# Changes to a helical minibinder against At2g35280

A phenylalanine on a helix of the Arabidopsis F-box protein At2g35280 marks this site, meeting both helices of an 82-residue minibinder. All structures and outcomes here come from prediction, and none has been measured.

Target sequence: MDPNKVEISRLEALPQDLLREIVAKIGVKSAEDYHNCILSCKELGASANDERVLKTLNLALLVKKPLSCRKHLLIMKKCLANNNPDAHYIKGIIWYFNLDHCDVDLHHIGIAANGGQKEAIYMYAMLLLCRGRTEEGKTYMSQLEWAKTPPWLKRVGNKSKLH

Starting binder: DKEEEIERIEEKLEKKFQSMMEQMKVVFPALMDFLQNPDDDDKESKEEEFKKLVSEFQKNQKSISKVIRAAWEKLEKLEEEQ

Computed backbone of the complex, before any changes:
């Protein structure tokens, strides 16, 4: 009986890079599953603060309610420090409503938009237009291919032209 | 108690934010249409409509921002009392 063969299938025997990829893939799909995963599995918990894990962690629930994130500030700050686009969007929205730091809001929303965060692309385009930066706003609007026929636009403006 | 009041304030903040997001989605199609067709025969009329849409969005945004900021300040005071 070879003890090393018995433990090859255990998470302890896996390379750290593979464990980090497992945690990152879990986090991309669900921050809740990430949280449960790192709390219930010691081996995966060692990857909780990995740069790739935090950069790609899906913060969709916080993105939907960016002004109610106070109970999640620690994870939001960790993700922000690792250039997570959802975290940059959330930060930018919070500062947008603190008008004393207007340039901070545009900066963070811009980083999030350039990182592909969909809400940020939409918001950044609008903010650029509002501040007179029309050509830059057009550039970001063109990245919203689904914006040509968004579901809510189809219900309102998709009328037949059978004249 | 305090936690329930904090949660009520957060819900009010999110309602106002979502109202702003819904306004942006209403305005966005008109802005897209204007930006994609800048050289038609009604350019001057469309330019004026564009400026009006942007101005109305900015005015409403500022009004909503004042409510959100006031609610944010109240939330900070409640957290300091802990």
């Amino acid at each position: 009986m070879d003890p090393n063969k018995v433990e090859i299938s255990r998470l302890e025997a896996l390379p750290q890079d593979l464990l980090r990829e497992i945690v990152a893939k879990i986090g991309v799909k669900s921050a809740e599953d990430y949280h449960n995963c790192i709390l219930s599995c010691k081996e995966l918990g060692a990857s909780a603060n990995d740069e790739r894990v935090l950069k790609t962690l899906n913060l969709a629930l916080l993105v939907k309610k960016p002004l109610s994130c106070r109970k999640h500030l620690l994870i939001m700050k960790k993700c922000l420090a690792n250039n997570n686009p959802d975290a940059h969007y959330i930060k930018g929205i919070i500062w947008y409503f603190n008008l004393d730091h207007c340039d901070v809001d545009l900066h963070h929303i811009g980083i999030a938009a350039n990182g592909g965060q969909k809400e940020a692309i939409y918001m950044y385009a609008m903010l650029l237009l509002c501040r007179g930066r029309t050509e830059e706003g057009k550039t970001y609007m063109s990245q919203l291919e689904w914006a040509k026929t968004p579901p809510w636009l189809k219900r309102v403006g998709n009328k037949s032209k059978l004249h | 108690d305090k936690e329930e009041e904090i949660e009520r304030i957060e819900e009010k903040l999110e309602k106002k934010f979502q109202s702003m997001m819904e306004q942006m989605k209403v305005v966005f199609p008109a802005l897209m249409d204007f930006l994609q067709n800048p050289d038609d025969d009604d350019k001057e009329s469309k330019e004026e409509e564009f400026k009006k849409l942007v101005s109305e969005f900015q005015k409403n945004q500022k009004s909503i921002s004042k409510v959100i900021r006031a609610a944010w300040e109240k939330l900070e005071k409640l957290e300091e009392e802990q």

That phenylalanine is target F97. To one side lies a target loop carrying K65, P66, L67, S68, R70 and K71, and to the other a largely hydrophobic surface around Y122, M126, C130 and M141. Each trial alters the binder and is compared with the best design so far, initially the starting sequence.

## Trial 1: F28R

F28, in the binder's first helix, rests against target Y122, M126, M141 and L144. With arginine there, the design ranks about the same and is not kept. R28 retains only Y122, to which binder M24 gains a backbone hydrogen bond. Arginine's long stem may partly stand in for the ring.

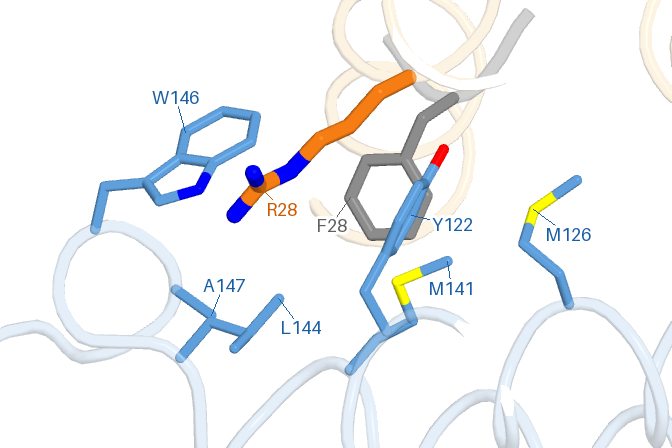
F28R near target Y122, M126, M141 and L144, with the old side chain gray, the new one orange and target residues blue. Each close-up shows one of several predicted models, with close polar atoms joined by dashes; the description keeps to bonds found in a majority of the models.

## Trial 2: I6D, E14M, Q61M and S65I

In the first helix, I6 touches target R70, while E14 lies along K65, L67 and S68, hydrogen bonding to the last two. In the second, Q61 hydrogen bonds to target Y96 and S65 meets F97. The combination ranks far worse and is dropped. No reliable binding arrangement emerges. Methionine cannot reproduce E14's hydrogen bonds, a plausible cause, but no change is isolated.

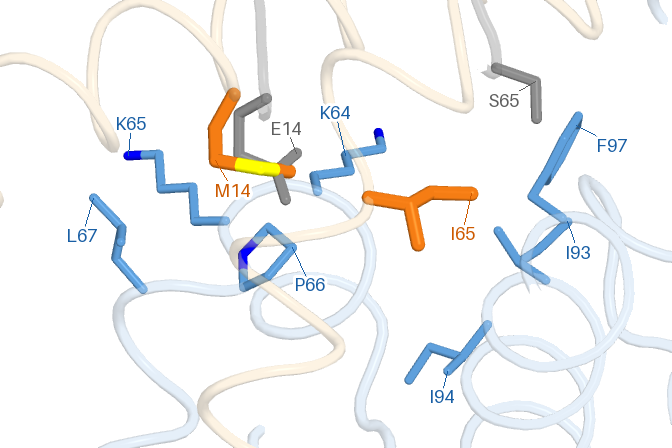
E14M and S65I beside target K65, P66, L67 and F97.

## Trial 3: V54I

V54, in the second helix, contacts target C130. Predicted binding is stronger with isoleucine, and the change is carried forward. I54 has the same partner, so its extra carbon probably fills the space beside the cysteine more snugly.

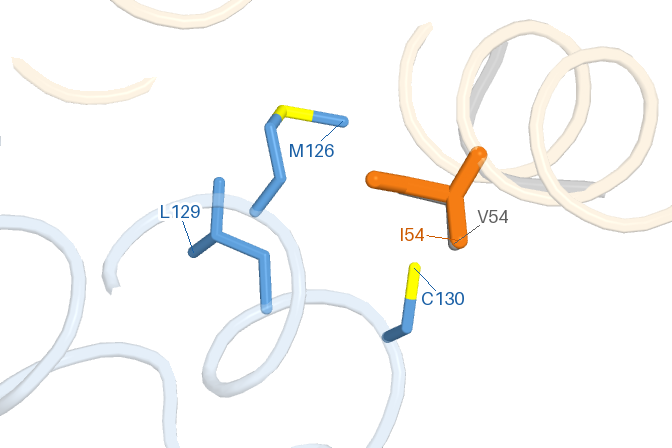
V54I beside target M126, L129 and C130.

## Trial 4: M24I

M24, in the first helix, lies against target Y122, M123 and M126. The isoleucine variant ranks better and becomes the best design so far. I24 keeps these partners, and binder L35 gains target T134. A stiffer, branched side chain may cover this hydrophobic patch with less loss of freedom.

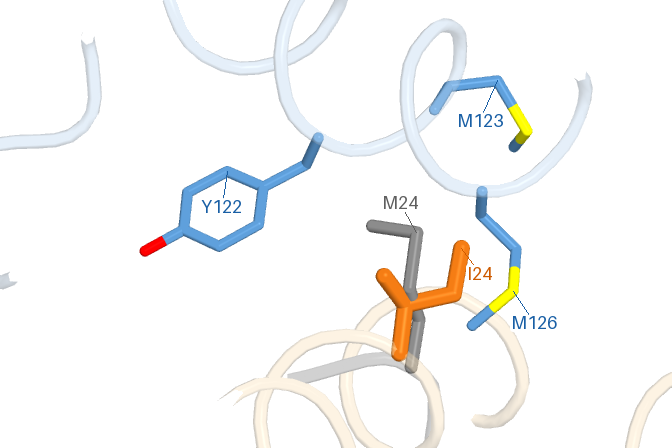
M24I against target Y122, M123 and M126.

## Trial 5: F50E

F50, in the second helix, only grazes target L129. Glutamate weakens predicted binding and is discarded. E50 finds no lasting partner, and contacts from binder K25 to target Y122 and from L35 to T134 disappear. The ring may support the surrounding packing in a way that a charge cannot.

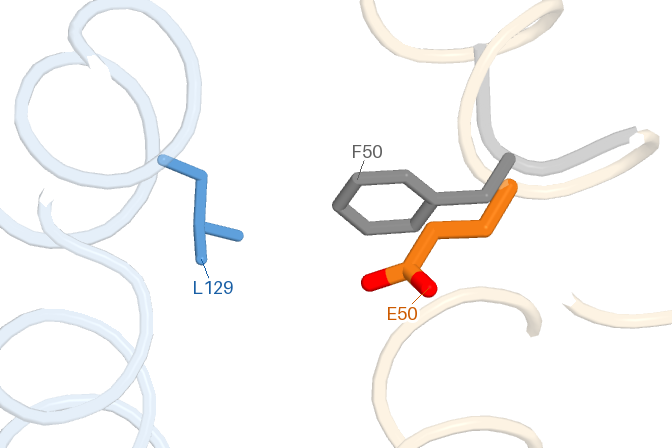
F50E near target L129.

## Trial 6: L75E

L75, late in the second helix, has no persistent contact with the target. The ranking is essentially unchanged, and leucine stays. E75 also remains clear of the target, which probably explains the tolerance, although binder E79 loses its salt bridge to target R70.

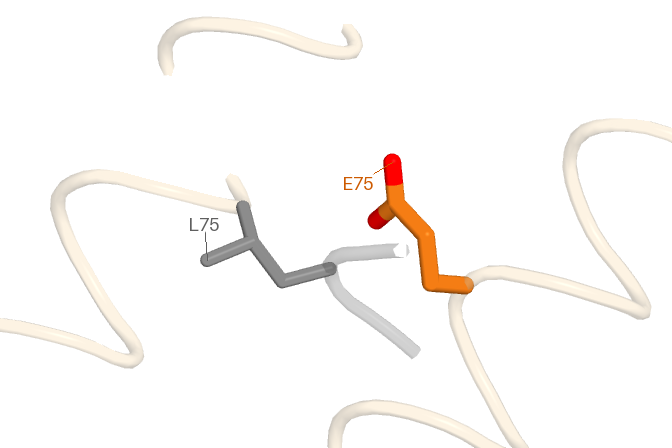
L75E, with the old binder overlaid on the new pose and no target residue near enough to draw.

## Trial 7: I6L, K25M, Q61K and I68L

In the first helix, I6 brushes target R70, and K25 pairs with E119 while touching Y122. In the second, Q61 hydrogen bonds to target Y96, and I68 meets L67 and F97. Together the changes rank better, and all are carried forward.

L6 sits more firmly against R70, M25 keeps Y122 without the salt bridge, and L68 contacts F97 and N98. K61 lies along Y96 and F97 and forms a salt bridge with D100. Binder P29 also gains target W146. Lysine's nonpolar stem and charged tip appear suited to aromatics beside an acid, but the gain belongs to the set as a whole.

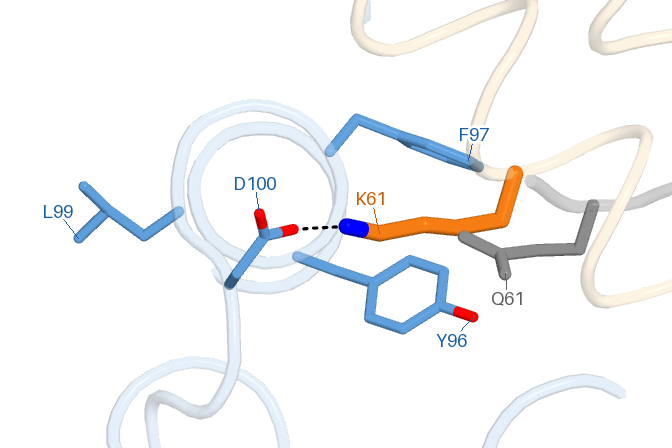
Q61K beside target Y96, F97, L99 and D100.

## Trial 8: F50E

Binder F50 now rests fully against target L129. In this setting the glutamate variant ranks worse and is set aside. E50 only skims target T134, and binder M32 loses target K138. The repeated result suggests that this edge of the interface prefers a hydrophobic side chain.

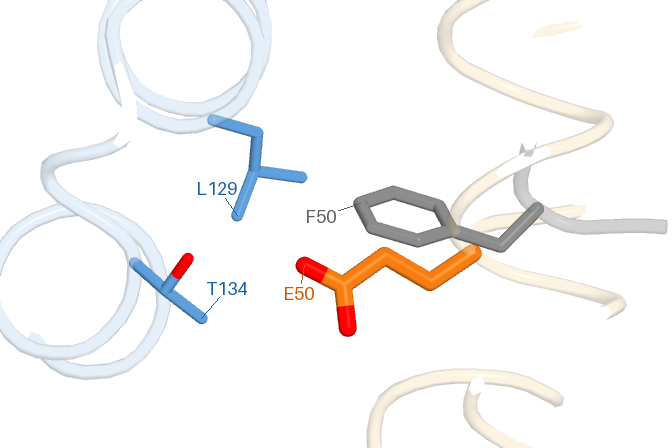
F50E near target L129 and T134.

## Trial 9: W72F

W72, in the second helix, lightly touches target I94 and N98. Predicted binding holds level with phenylalanine, which is not adopted. F72 just reaches N98, so the larger ring seems to add little. The salt bridge from binder K61 to target D100 vanishes without evident cost.

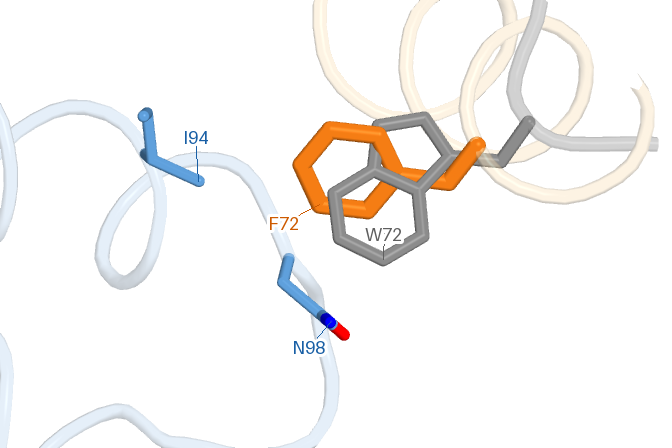
W72F near target I94 and N98.

## Trial 10: P29D

P29, within the first helix, sits against target W146. Aspartate makes predicted binding far weaker, so proline stays. D29 contacts target K159 instead, and the binder shifts, breaking the salt bridges from its E3 and E7 to target R70 and K71. Proline may both supply a nonpolar face for the tryptophan and shape the helix so that its distant contacts fit together.

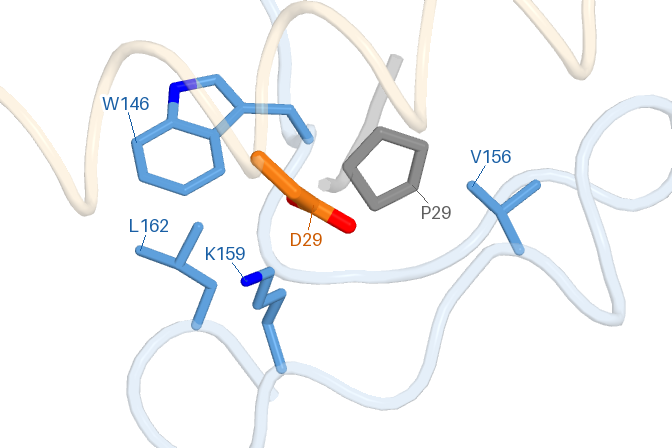
P29D with target W146, V156, K159 and L162.

## Trial 11: M21Q

M21, in the first helix, leans on target E119. The glutamine design ranks far worse and is rejected. Q21 makes only a glancing contact with target Y89, while binder E14 loses a hydrogen bond to target S68 and P29 leaves W146. A polar amide may be poorly accommodated here, though M21's modest contact does not explain so large a drop.

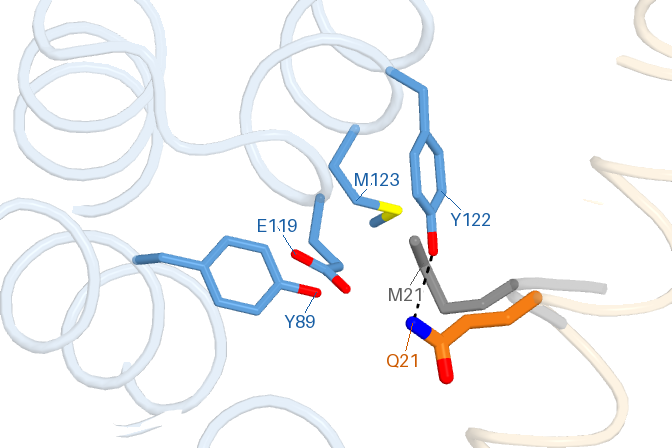
M21Q among target Y89, E119, Y122 and M123.

## Trial 12: E3Q, E14Y, I24N and L68Y

In the first helix, E3 forms salt bridges with target R70 and K71, E14 hydrogen bonds to L67 and S68, and I24 covers Y122 and M126. In the second, L68 meets target F97 and N98. Predicted binding is far weaker, and none of the changes is kept.

The binder moves: Q3 and N24 scarcely reach K71 and Y122, respectively, and Y14 contacts K64 without the former hydrogen bonds. Y68 adds P66 and L67. Lost polar and hydrophobic contacts could both contribute, but their effects cannot be separated.

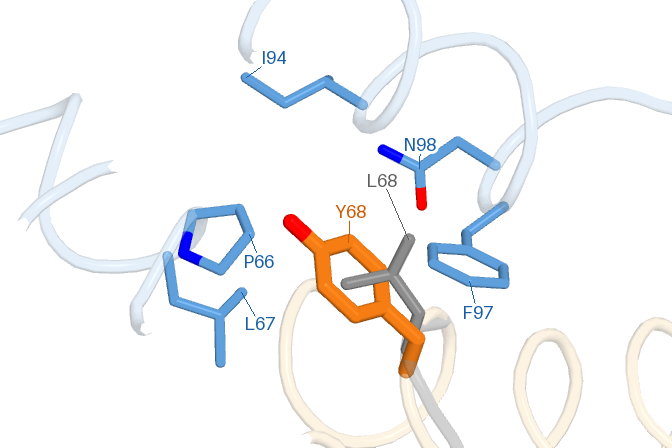
L68Y near target P66, L67, F97 and N98, with the old binder overlaid on the new pose.

## Trial 13: K61Y

K61, in the second helix, runs along target Y96 and F97 to pair with D100. With tyrosine the design ranks far worse, and lysine is retained. Y61 keeps both aromatic partners and hydrogen bonds to the Y96 backbone, but the salt bridge goes, as do contacts from binder L31, M32 and L53. Since that bridge lapsed harmlessly with W72F, a rigid ring disturbing the fit is the likelier cause.

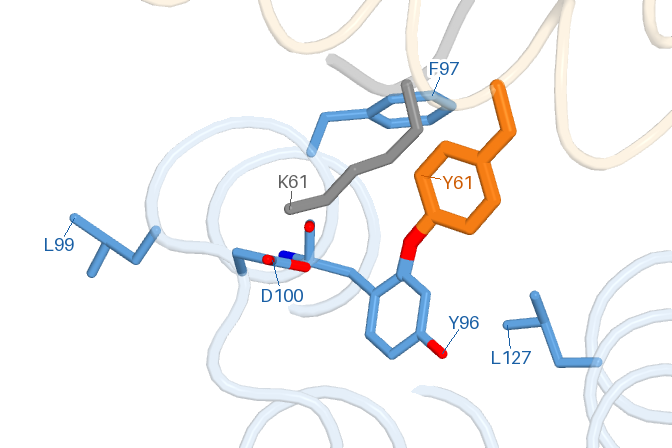
K61Y beside target Y96, F97, D100 and L127.

## Trial 14: F28V

Binder F28 now contacts target Y122, A125, M126, M141 and W146. Valine gives weaker predicted binding and is not kept. V28 no longer reaches A125 or W146. Given the neutral result with arginine, side-chain size may matter more than aromaticity, although that trial used an earlier design.

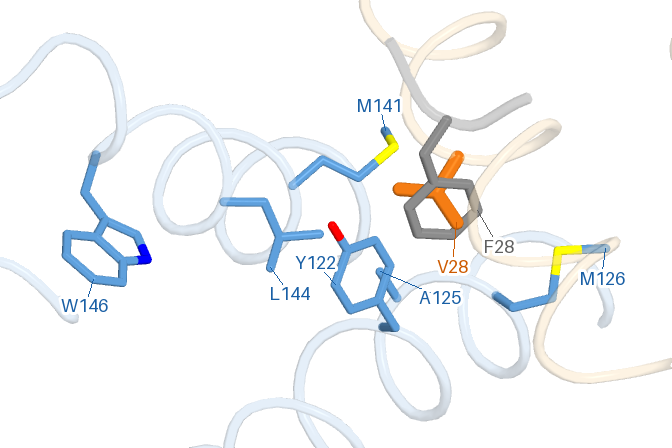
F28V among target Y122, A125, M126, M141 and W146.

## Trial 15: K2L

K2, at the start of the first helix, makes no sustained target contact. The variant ranks about level and is left aside. L2 is equally unengaged, so its hydrophobic surface presumably has nothing to cover.

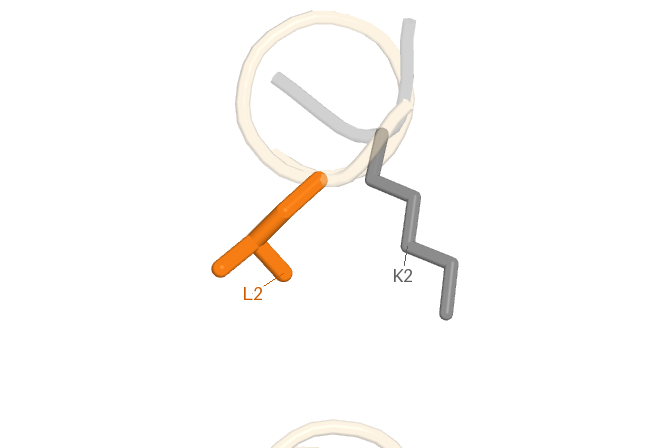
K2L, with no target residue close enough to show.

## Trial 16: L13Q

L13, in the first helix, grazes target L67. Predicted binding changes little, and leucine remains. Q13 touches L67 just as lightly, suggesting a peripheral position that accepts either chemistry.

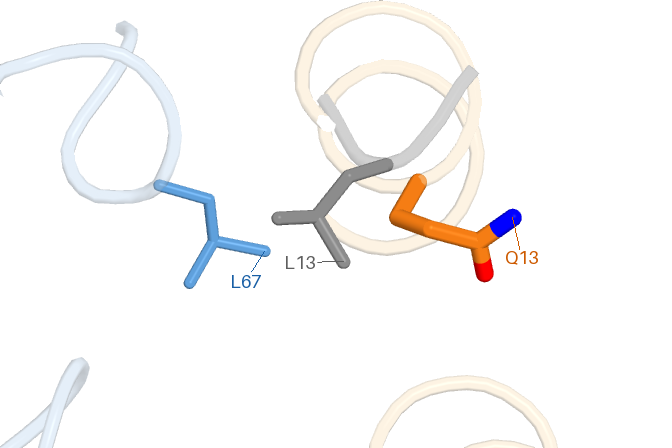
L13Q near target L67.

## Trial 17: E14S, P29V, S65L and L68V

In the first helix, E14 hydrogen bonds to target L67 and S68, and P29 meets W146. In the second, S65 hydrogen bonds to the target F97 backbone, while L68 contacts F97 and N98. This set ranks far worse and is discarded.

S14 keeps a hydrogen bond to S68 but loses those to the loop backbone. V29 moves to V156 and G157, and binder F28 loses M126 and W146. L65 and V68 still touch F97, without the hydrogen bond or the N98 contact. Any of these losses might contribute.

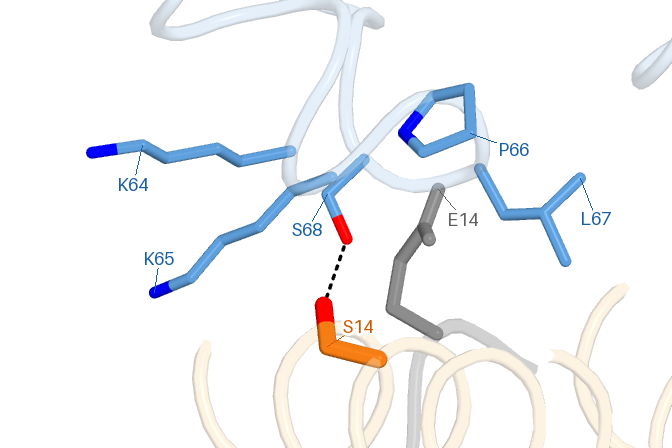
E14S beside target K65, P66, L67 and S68.

## The resulting design

The best design overall comes from trial 7 and carries I6L, M24I, K25M, V54I, Q61K and I68L. It ranks far better than the start, with a confidently predicted interface.

Final binder: DKEEELERIEEKLEKKFQSMMEQIMVVFPALMDFLQNPDDDDKESKEEEFKKLISEFQKNKKSISKVLRAAWEKLEKLEEEQ

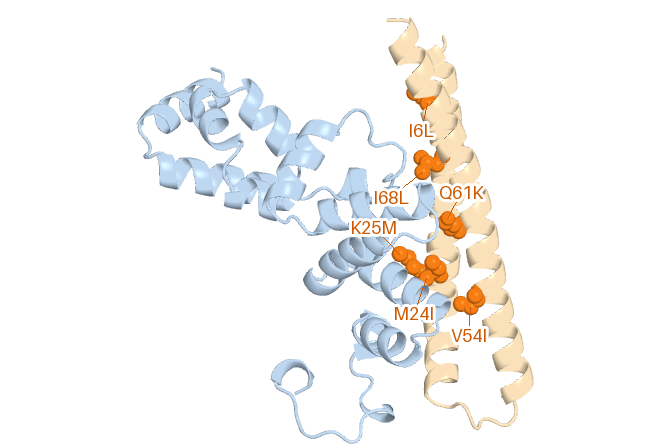
The final complex, with the target pale blue, the binder pale orange and side chains that differ from the start as orange spheres.

## What this target wants

The predictions favor a long hydrophobic face. Binder F17, M20, I64 and L68 surround target F97, while I24, F28, M32 and F57 cover the surface spanning Y122, M126, M141 and W146. Isoleucine is favored over methionine at binder position 24 and over valine at 54. The models also prefer methionine at 21, a large side chain at 28, proline at 29 and phenylalanine at 50.

Polar contacts border this face. Binder E3, E7 and E10 pair with target R70 and K71, and a slender lysine fits at 61 beside target D100. Binder E14 hydrogen bonds to the target loop and looks worth preserving, though it is only ever replaced alongside other residues.

The predictions disfavor acids at binder positions 29 and 50, glutamine at 21, valine at 28 and tyrosine at 61. Positions 2, 13, 72 and 75 tolerate the changes tried but gain nothing from them.